The surface this nanobody covers is a patch of helices and loops, with hydrophobic side chains set among charged ones. It belongs to a Bacteroides fragilis protein containing a DNA-directed RNA polymerase subunit alpha C-terminal domain.

Target: MTLEQADEDIPWLTVKLLSLNLLTELNLETRIKNCLRTLGIITVEDLLRYIKRGGGMRCLSGSRNFGAKSCKTLILELEKIGVMDSDGDSQLFKYIE

Starting nanobody: QVQLQESGGGLVQAGGSLRLSCAASGNTFSKLNMGWYRQAPGKERELVASILPRGITNYADSVKGRFTISRDNAKNTVYLQMNSLKPEDTAVYYCAASPAGNLAVFFGRPADVNYWGQGTQVTVSS

Modelled complex:
Amino acid sequence: MTLEQADEDIPWLTVKLLSLNLLTELNLETRIKNCLRTLGIITVEDLLRYIKRGGGMRCLSGSRNFGAKSCKTLILELEKIGVMDSDGDSQLFKYIE
Amino acid sequence: QVQLQESGGGLVQAGGSLRLSCAASGNTFSKLNMGWYRQAPGKERELVASILPRGITNYADSVKGRFTISRDNAKNTVYLQMNSLKPEDTAVYYCAASPAGNLAVFFGRPADVNYWGQGTQVTVSS
């Protein structure tokens, strides 16, 4: 486990949220979970990095088994845990390169 | 819009307990990041406890082990159970909320919080 020391910007809490396992914390169909695994997306951090590098949440819908409905389901589940809004935006993106 | 109303404050002896409640208006409560903040006279408003919609919590070090935040999404209500109260806990306690994706409430950044209640006074006498 790697810990970042917090000064004033609370990096420990950010690491805690970014490290959440999507496959266990979200209520997703097995098909969606398998698609995420195939893309190497396990944690919140993995997902946000993938989205940022792909130019937005729509980059996921380019996969044959991951259409627009699956993107909406994923956004809804992330909203239910508090880390993303209904438009697919999050303050956590500030911490993603 | 979200409106927040606190209740349960009052005067209590040191070592005692109080339970604060915050009722939220609207049908978006299940998507709100919620928290309790407090402000003593002459001090800045500070995080006490915060909670994400599915129960991930954050506590100020000064209250860990004594205070418990919880939420009841069916009642649109967040609670703060305060045990082993000390005179240093005397303050106005504010309910706070931000929509999902805005983490200001959870991280304890009051300047970026979207919604505040009116506050409820807690006074702990020695």

The structures and binding effects are all computed, and none has been tested experimentally. Numbering runs sequentially along each chain, not by an antibody scheme. Each mutant is compared with the parent, the best design so far.

## R54E + F107W

In CDR2, R54 forms a salt bridge with target E77 and touches I81; in CDR3, F107 lies against target I10, L13 and L17. Stronger or weaker after both swaps?

Much weaker, by prediction, with no reliable pose. An acid near E77 may be repelled, or tryptophan may be too bulky.

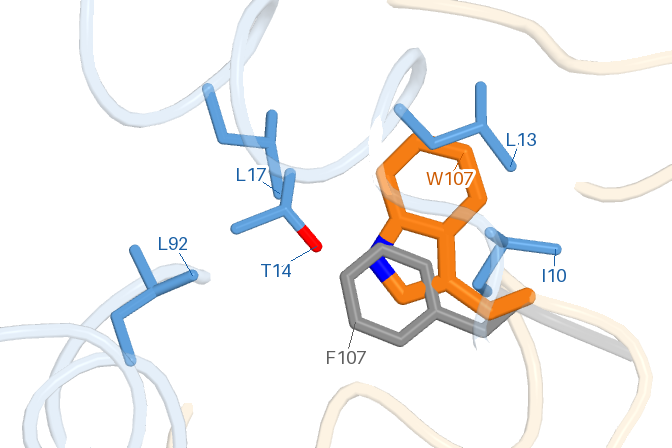
F107W overlaid on the parent's pose near I10, L13 and L17, with the old side chain gray, the new one orange and target residues blue. These views use one predicted model apiece and draw its polar contacts as dashes; a bond that most other predictions lack is treated as absent in the text.

## N58D + A100P

N58 in CDR2 touches target L13, and A100 in CDR3 meets target E79 and G82. Is this change favourable?

Yes, the prediction is favourable, and this becomes the parent. D58 adds target W12, while R54 trades its E77 salt bridge for one with E25. P100 keeps alanine's contacts and may stiffen the loop.

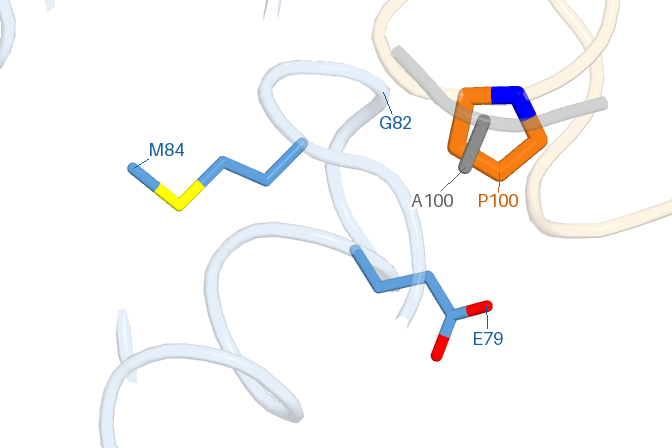
A100P beside target E79, G82 and M84.

## R54I + L103F

R54 now pairs with target E25 and touches I81. L103 in CDR3 rests on target Q91 and L92, its backbone hydrogen-bonded to Q91. Does binding survive?

Yes, and predicted binding improves, so both swaps stay. I54 gives up the salt bridge but keeps I81, while F103 reaches target L17, G82 and V83. Hydrophobic burial plausibly outweighs the lost charge pair.

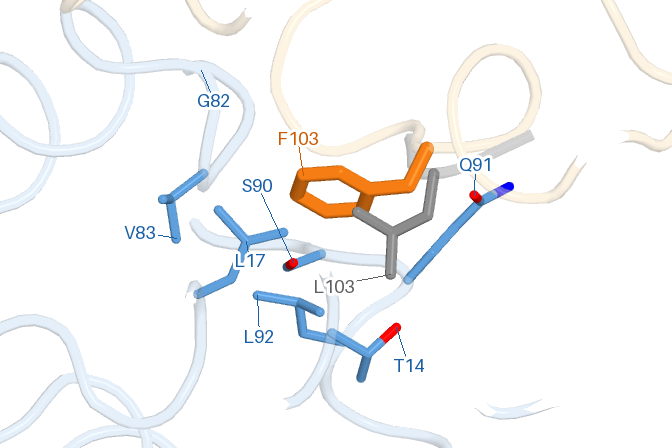
L103F among target L17, V83, Q91 and L92.

## K31H + F103I

K31 in CDR1 forms a salt bridge with target E79, and F103 contacts target L17, G82, V83 and L92. Should we worry?

No, binding is expected to strengthen, and we have a new parent. H31 lies against target E79 and K80; I103 keeps L92 and turns to T14 and Y95. Mostly uncharged histidine may suit K80 better than lysine does.

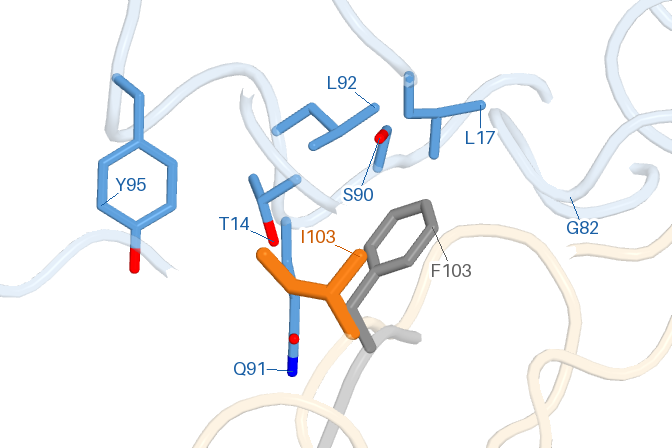
F103I near target T14, L92 and Y95.

## H31K + F107I

H31 touches target E79 and K80, and F107 now rests on target P11. How well does this mutant bind?

Probably less well, says the model. K31 regains its salt bridge, but I107 only grazes P11, and binder N33 loses its hydrogen bond to target G82. The charge pair apparently cannot offset these losses.

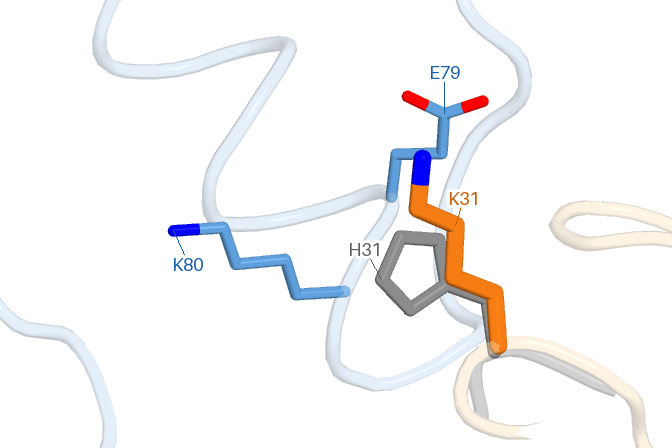
H31K beside target E79 and K80.

## T28Y + I51V + F106Y

T28 in CDR1 grazes target E79, I51 in CDR2 grazes target L13, and F106 in CDR3 sits on target P11 and L13. Stronger or weaker?

Far weaker in the prediction, although Y28 hydrogen-bonds to E79. V51 makes no lasting contact, and Y106 lies on target L13 and L17, where a hydroxyl may be costly to bury.

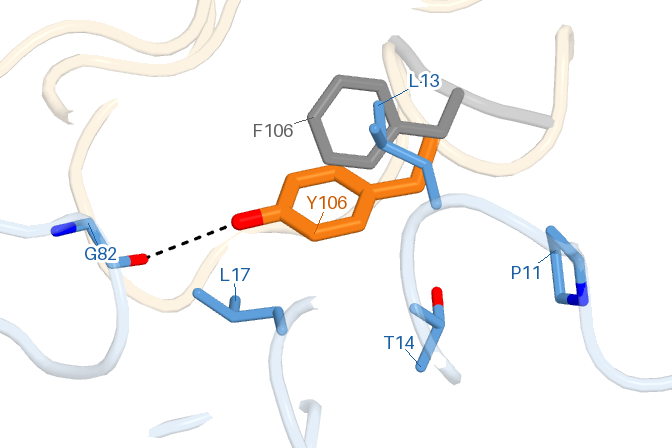
F106Y near target P11, L13 and L17.

## I103F + F107K + R109I

In CDR3, I103 touches target T14, L92 and Y95, F107 touches target P11, and R109 has no lasting partner. Would you call this favourable?

The prediction does, and all three swaps are carried forward. F103 spreads across target L13, L17, V83, Q91 and L92, and I109 stays clear of the target. K107 meets target I10 but approaches the like charge of K94. The ring's packing may explain the gain, though no swap is tested alone.

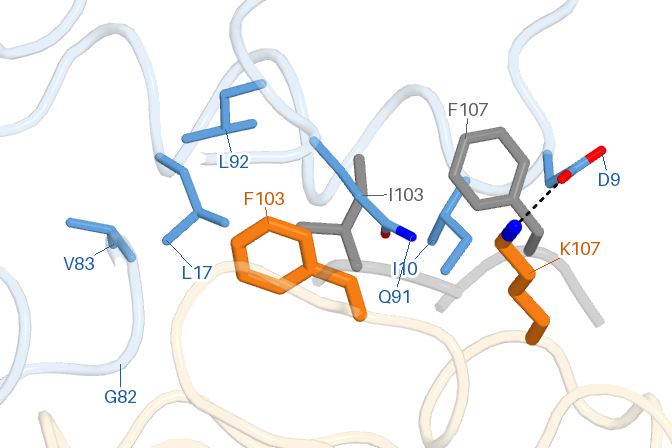
I103F and F107K with target I10, L17, V83 and L92.

## P100A + F103L

P100 lies on target E79 and G82, and F103 fills the hydrophobic patch just described. Do the original residues leave binding intact?

No, predicted binding suffers, so the parent stands. A100 adds a backbone hydrogen bond to target D85, but L103 loses V83 and L92. Thinner packing or a looser loop could be responsible.

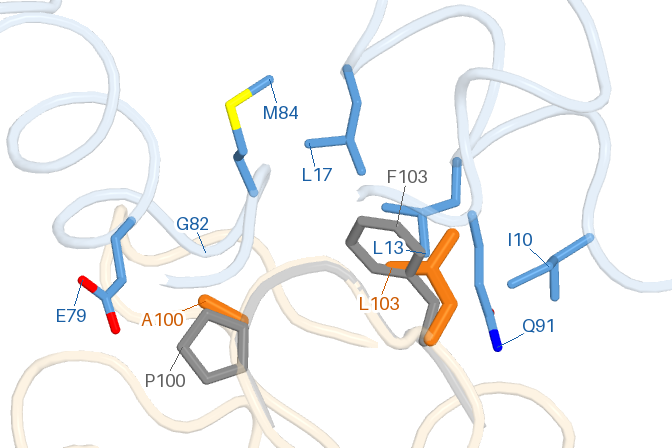
P100A and F103L near target L13, L17, E79 and G82.

## H31R + P53G

H31 touches target K80, and P53 in CDR2 sits against target I81 and G82. Any cause for concern?

Yes, a large loss is predicted. R31 hydrogen-bonds to the backbone of K80, but G53 only skims the surface. Glycine likely sacrifices packing and rigidity, while arginine brings positive charge beside a lysine.

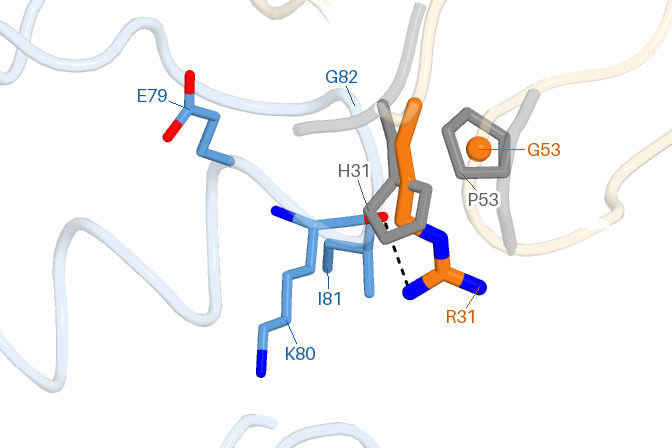
H31R and P53G beside target K80, I81 and G82.

## F29L + T57I

F29 in CDR1 has no lasting target contact, and T57 in CDR2 just brushes target W12. How does binding fare?

About as well as before, by prediction, and the parent is kept. L29 and I57 remain just as peripheral, which probably explains the indifference.

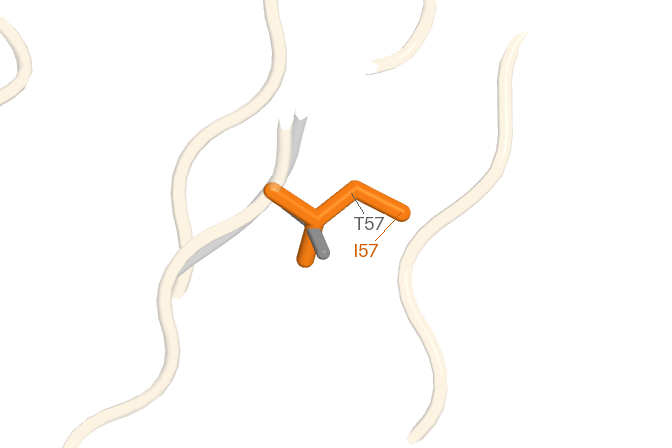
T57I, with no target residue close enough to draw.

## I54D + D58V

I54 nestles against target L20, E25 and I81, while D58 touches target W12. Stronger or weaker?

Weaker, the model suggests. V58 keeps W12, but D54 loses L20 and puts a negative charge near E25, so repulsion is a likely cause.

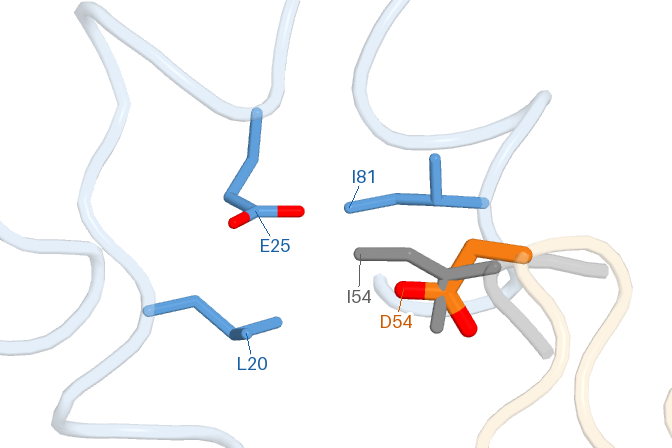
I54D near target L20, E25 and I81.

## F103M + F106Y

F103 spans the target's L13, L17, V83, Q91 and L92, and F106 leans on its W12 and L13. Is this a favourable pair?

No, it is predicted to be strongly unfavourable. The pose shifts: M103 moves toward target P11, T14 and Y95, Y106 hydrogen-bonds to T14, and binder N33 loses its bond to target G82. The new contacts may pull the loop from its seat.

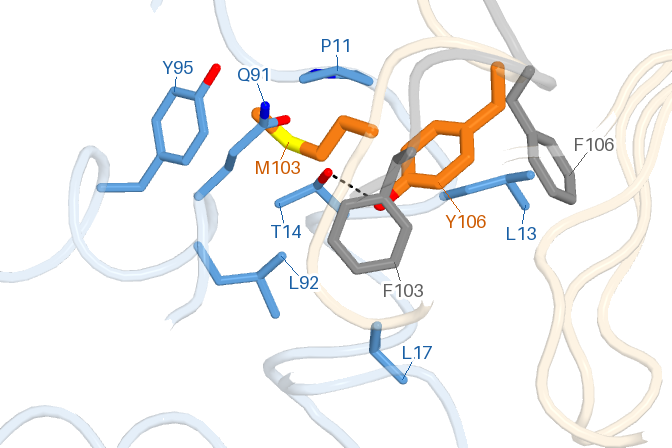
F103M and F106Y near target P11, T14, L92 and Y95.

## I54L + D58A + P100F

I54 contacts target L20, E25 and I81, D58 target W12, and P100 target E79 and G82. Does binding hold up?

No, predicted binding drops sharply, and no trustworthy pose emerges. Phenylalanine may crowd a site that accepts alanine and proline, but the cause is unresolved.

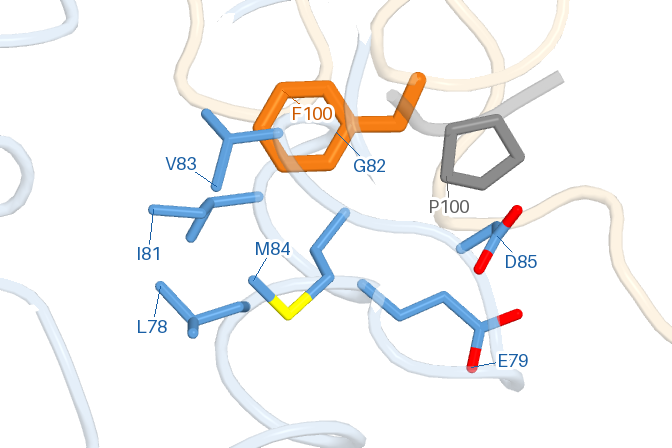
P100F overlaid on the parent's pose near target E79, G82 and M84.

## N33S + P53Q

N33 in CDR1 hydrogen-bonds to the backbone of target G82, and P53 covers target I81 and G82. Should these swaps worry us?

Yes, binding is expected to worsen greatly. Q53 keeps proline's partners, but S33 loses touch with the target, probably being too short to reach G82.

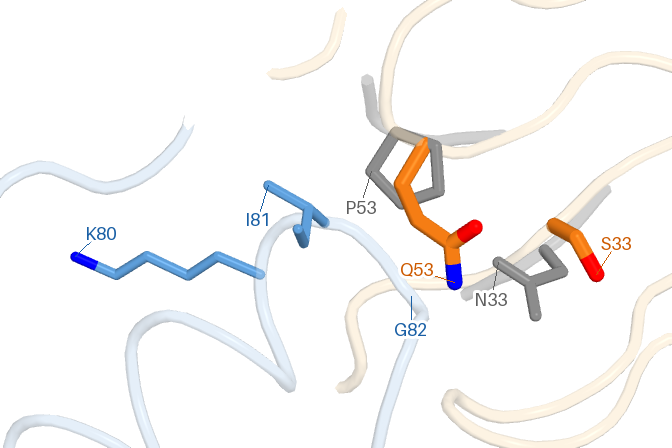
N33S and P53Q beside target K80, I81 and G82.

## G101Y + F103Y

G101 in CDR3 makes backbone hydrogen bonds with target G82 and Q91, while F103 occupies the hydrophobic patch and also bonds to Q91. How well does the mutant bind?

Far less well, the model predicts. Y101 touches target D85 and loses glycine's bonds; Y103 bonds to the G82 backbone but abandons V83, Q91 and L92. Such close backbone pairing probably leaves little room for a side chain at 101.

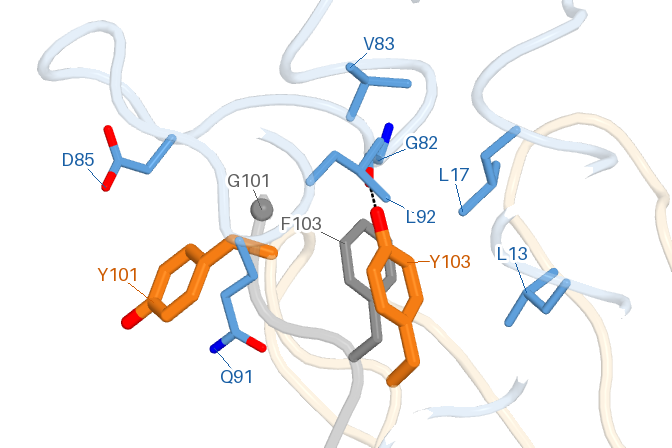
G101Y and F103Y near target G82, D85 and Q91.

## F103G + F106Y

F103 contacts target L13, L17, V83, Q91 and L92, and F106 covers target W12 and L13. Stronger or weaker?

Much weaker by prediction, without a credible pose. Glycine presumably leaves the hydrophobic patch unfilled, and F106Y has accompanied large losses before.

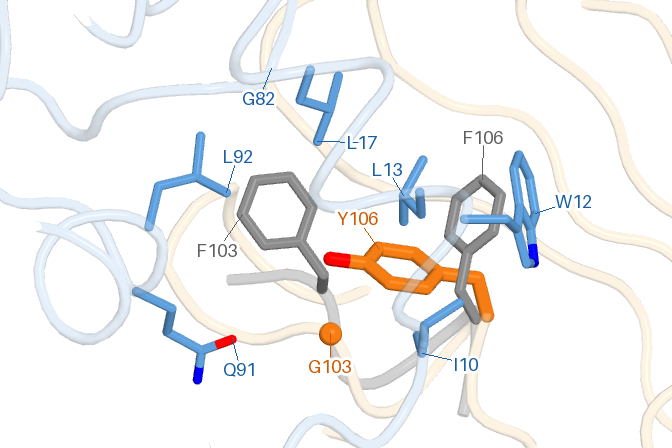
F103G and F106Y overlaid on the parent's pose near target W12, L13, L17 and L92.

## S30I + I56L

S30 in CDR1 grazes target E79, and I56 in CDR2 lies on target W12 and K16. Favourable or not?

Unfavourable, in the prediction. I30 makes no lasting contact, while L56 keeps both partners and adds target L13. The contacts do not explain this loss.

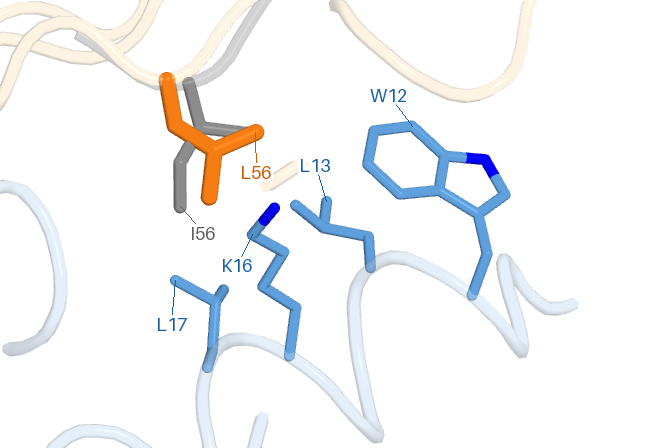
I56L beside target W12, L13 and K16.

## What this target wants

The best design is the parent made by I103F + F107K + R109I. Relative to the start it carries K31H + R54I + N58D + A100P + L103F + F107K + R109I, with far better predicted binding and a confidently modelled interface.

Its sequence: QVQLQESGGGLVQAGGSLRLSCAASGNTFSHLNMGWYRQAPGKERELVASILPIGITDYADSVKGRFTISRDNAKNTVYLQMNSLKPEDTAVYYCAASPPGNFAVFKGIPADVNYWGQGTQVTVSS

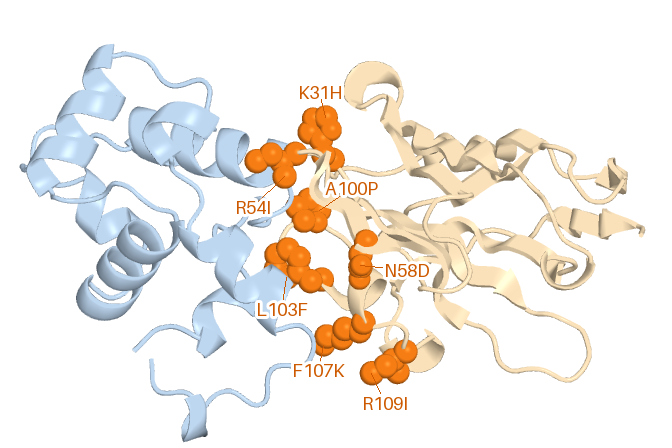
The whole final complex, target pale blue and binder pale orange, with side chains changed from the start as orange spheres.

Because swaps always came in groups, individual preferences are inferences. The predictions favor a hydrophobic core: binder F103 against target L13, L17, V83 and L92, with F106 on target W12 and L13. Isoleucine also serves at 103 in an earlier parent. In CDR2, they favor nonpolar P53 and I54 around target I81, and I56 on target W12 and K16.

They also favor preserving the hydrogen bonds from binder N33, G101, N102 and the backbone of 103 to target G82 and Q91, with compact proline at 100 and histidine at 31 beside target K80.

They disfavor acids at binder position 54, bulky rings at 100 or 101, tyrosine at 106, and glycine at 53 or 103. On this surface, an extra salt bridge or hydrogen bond seems a poor trade for well-seated packing.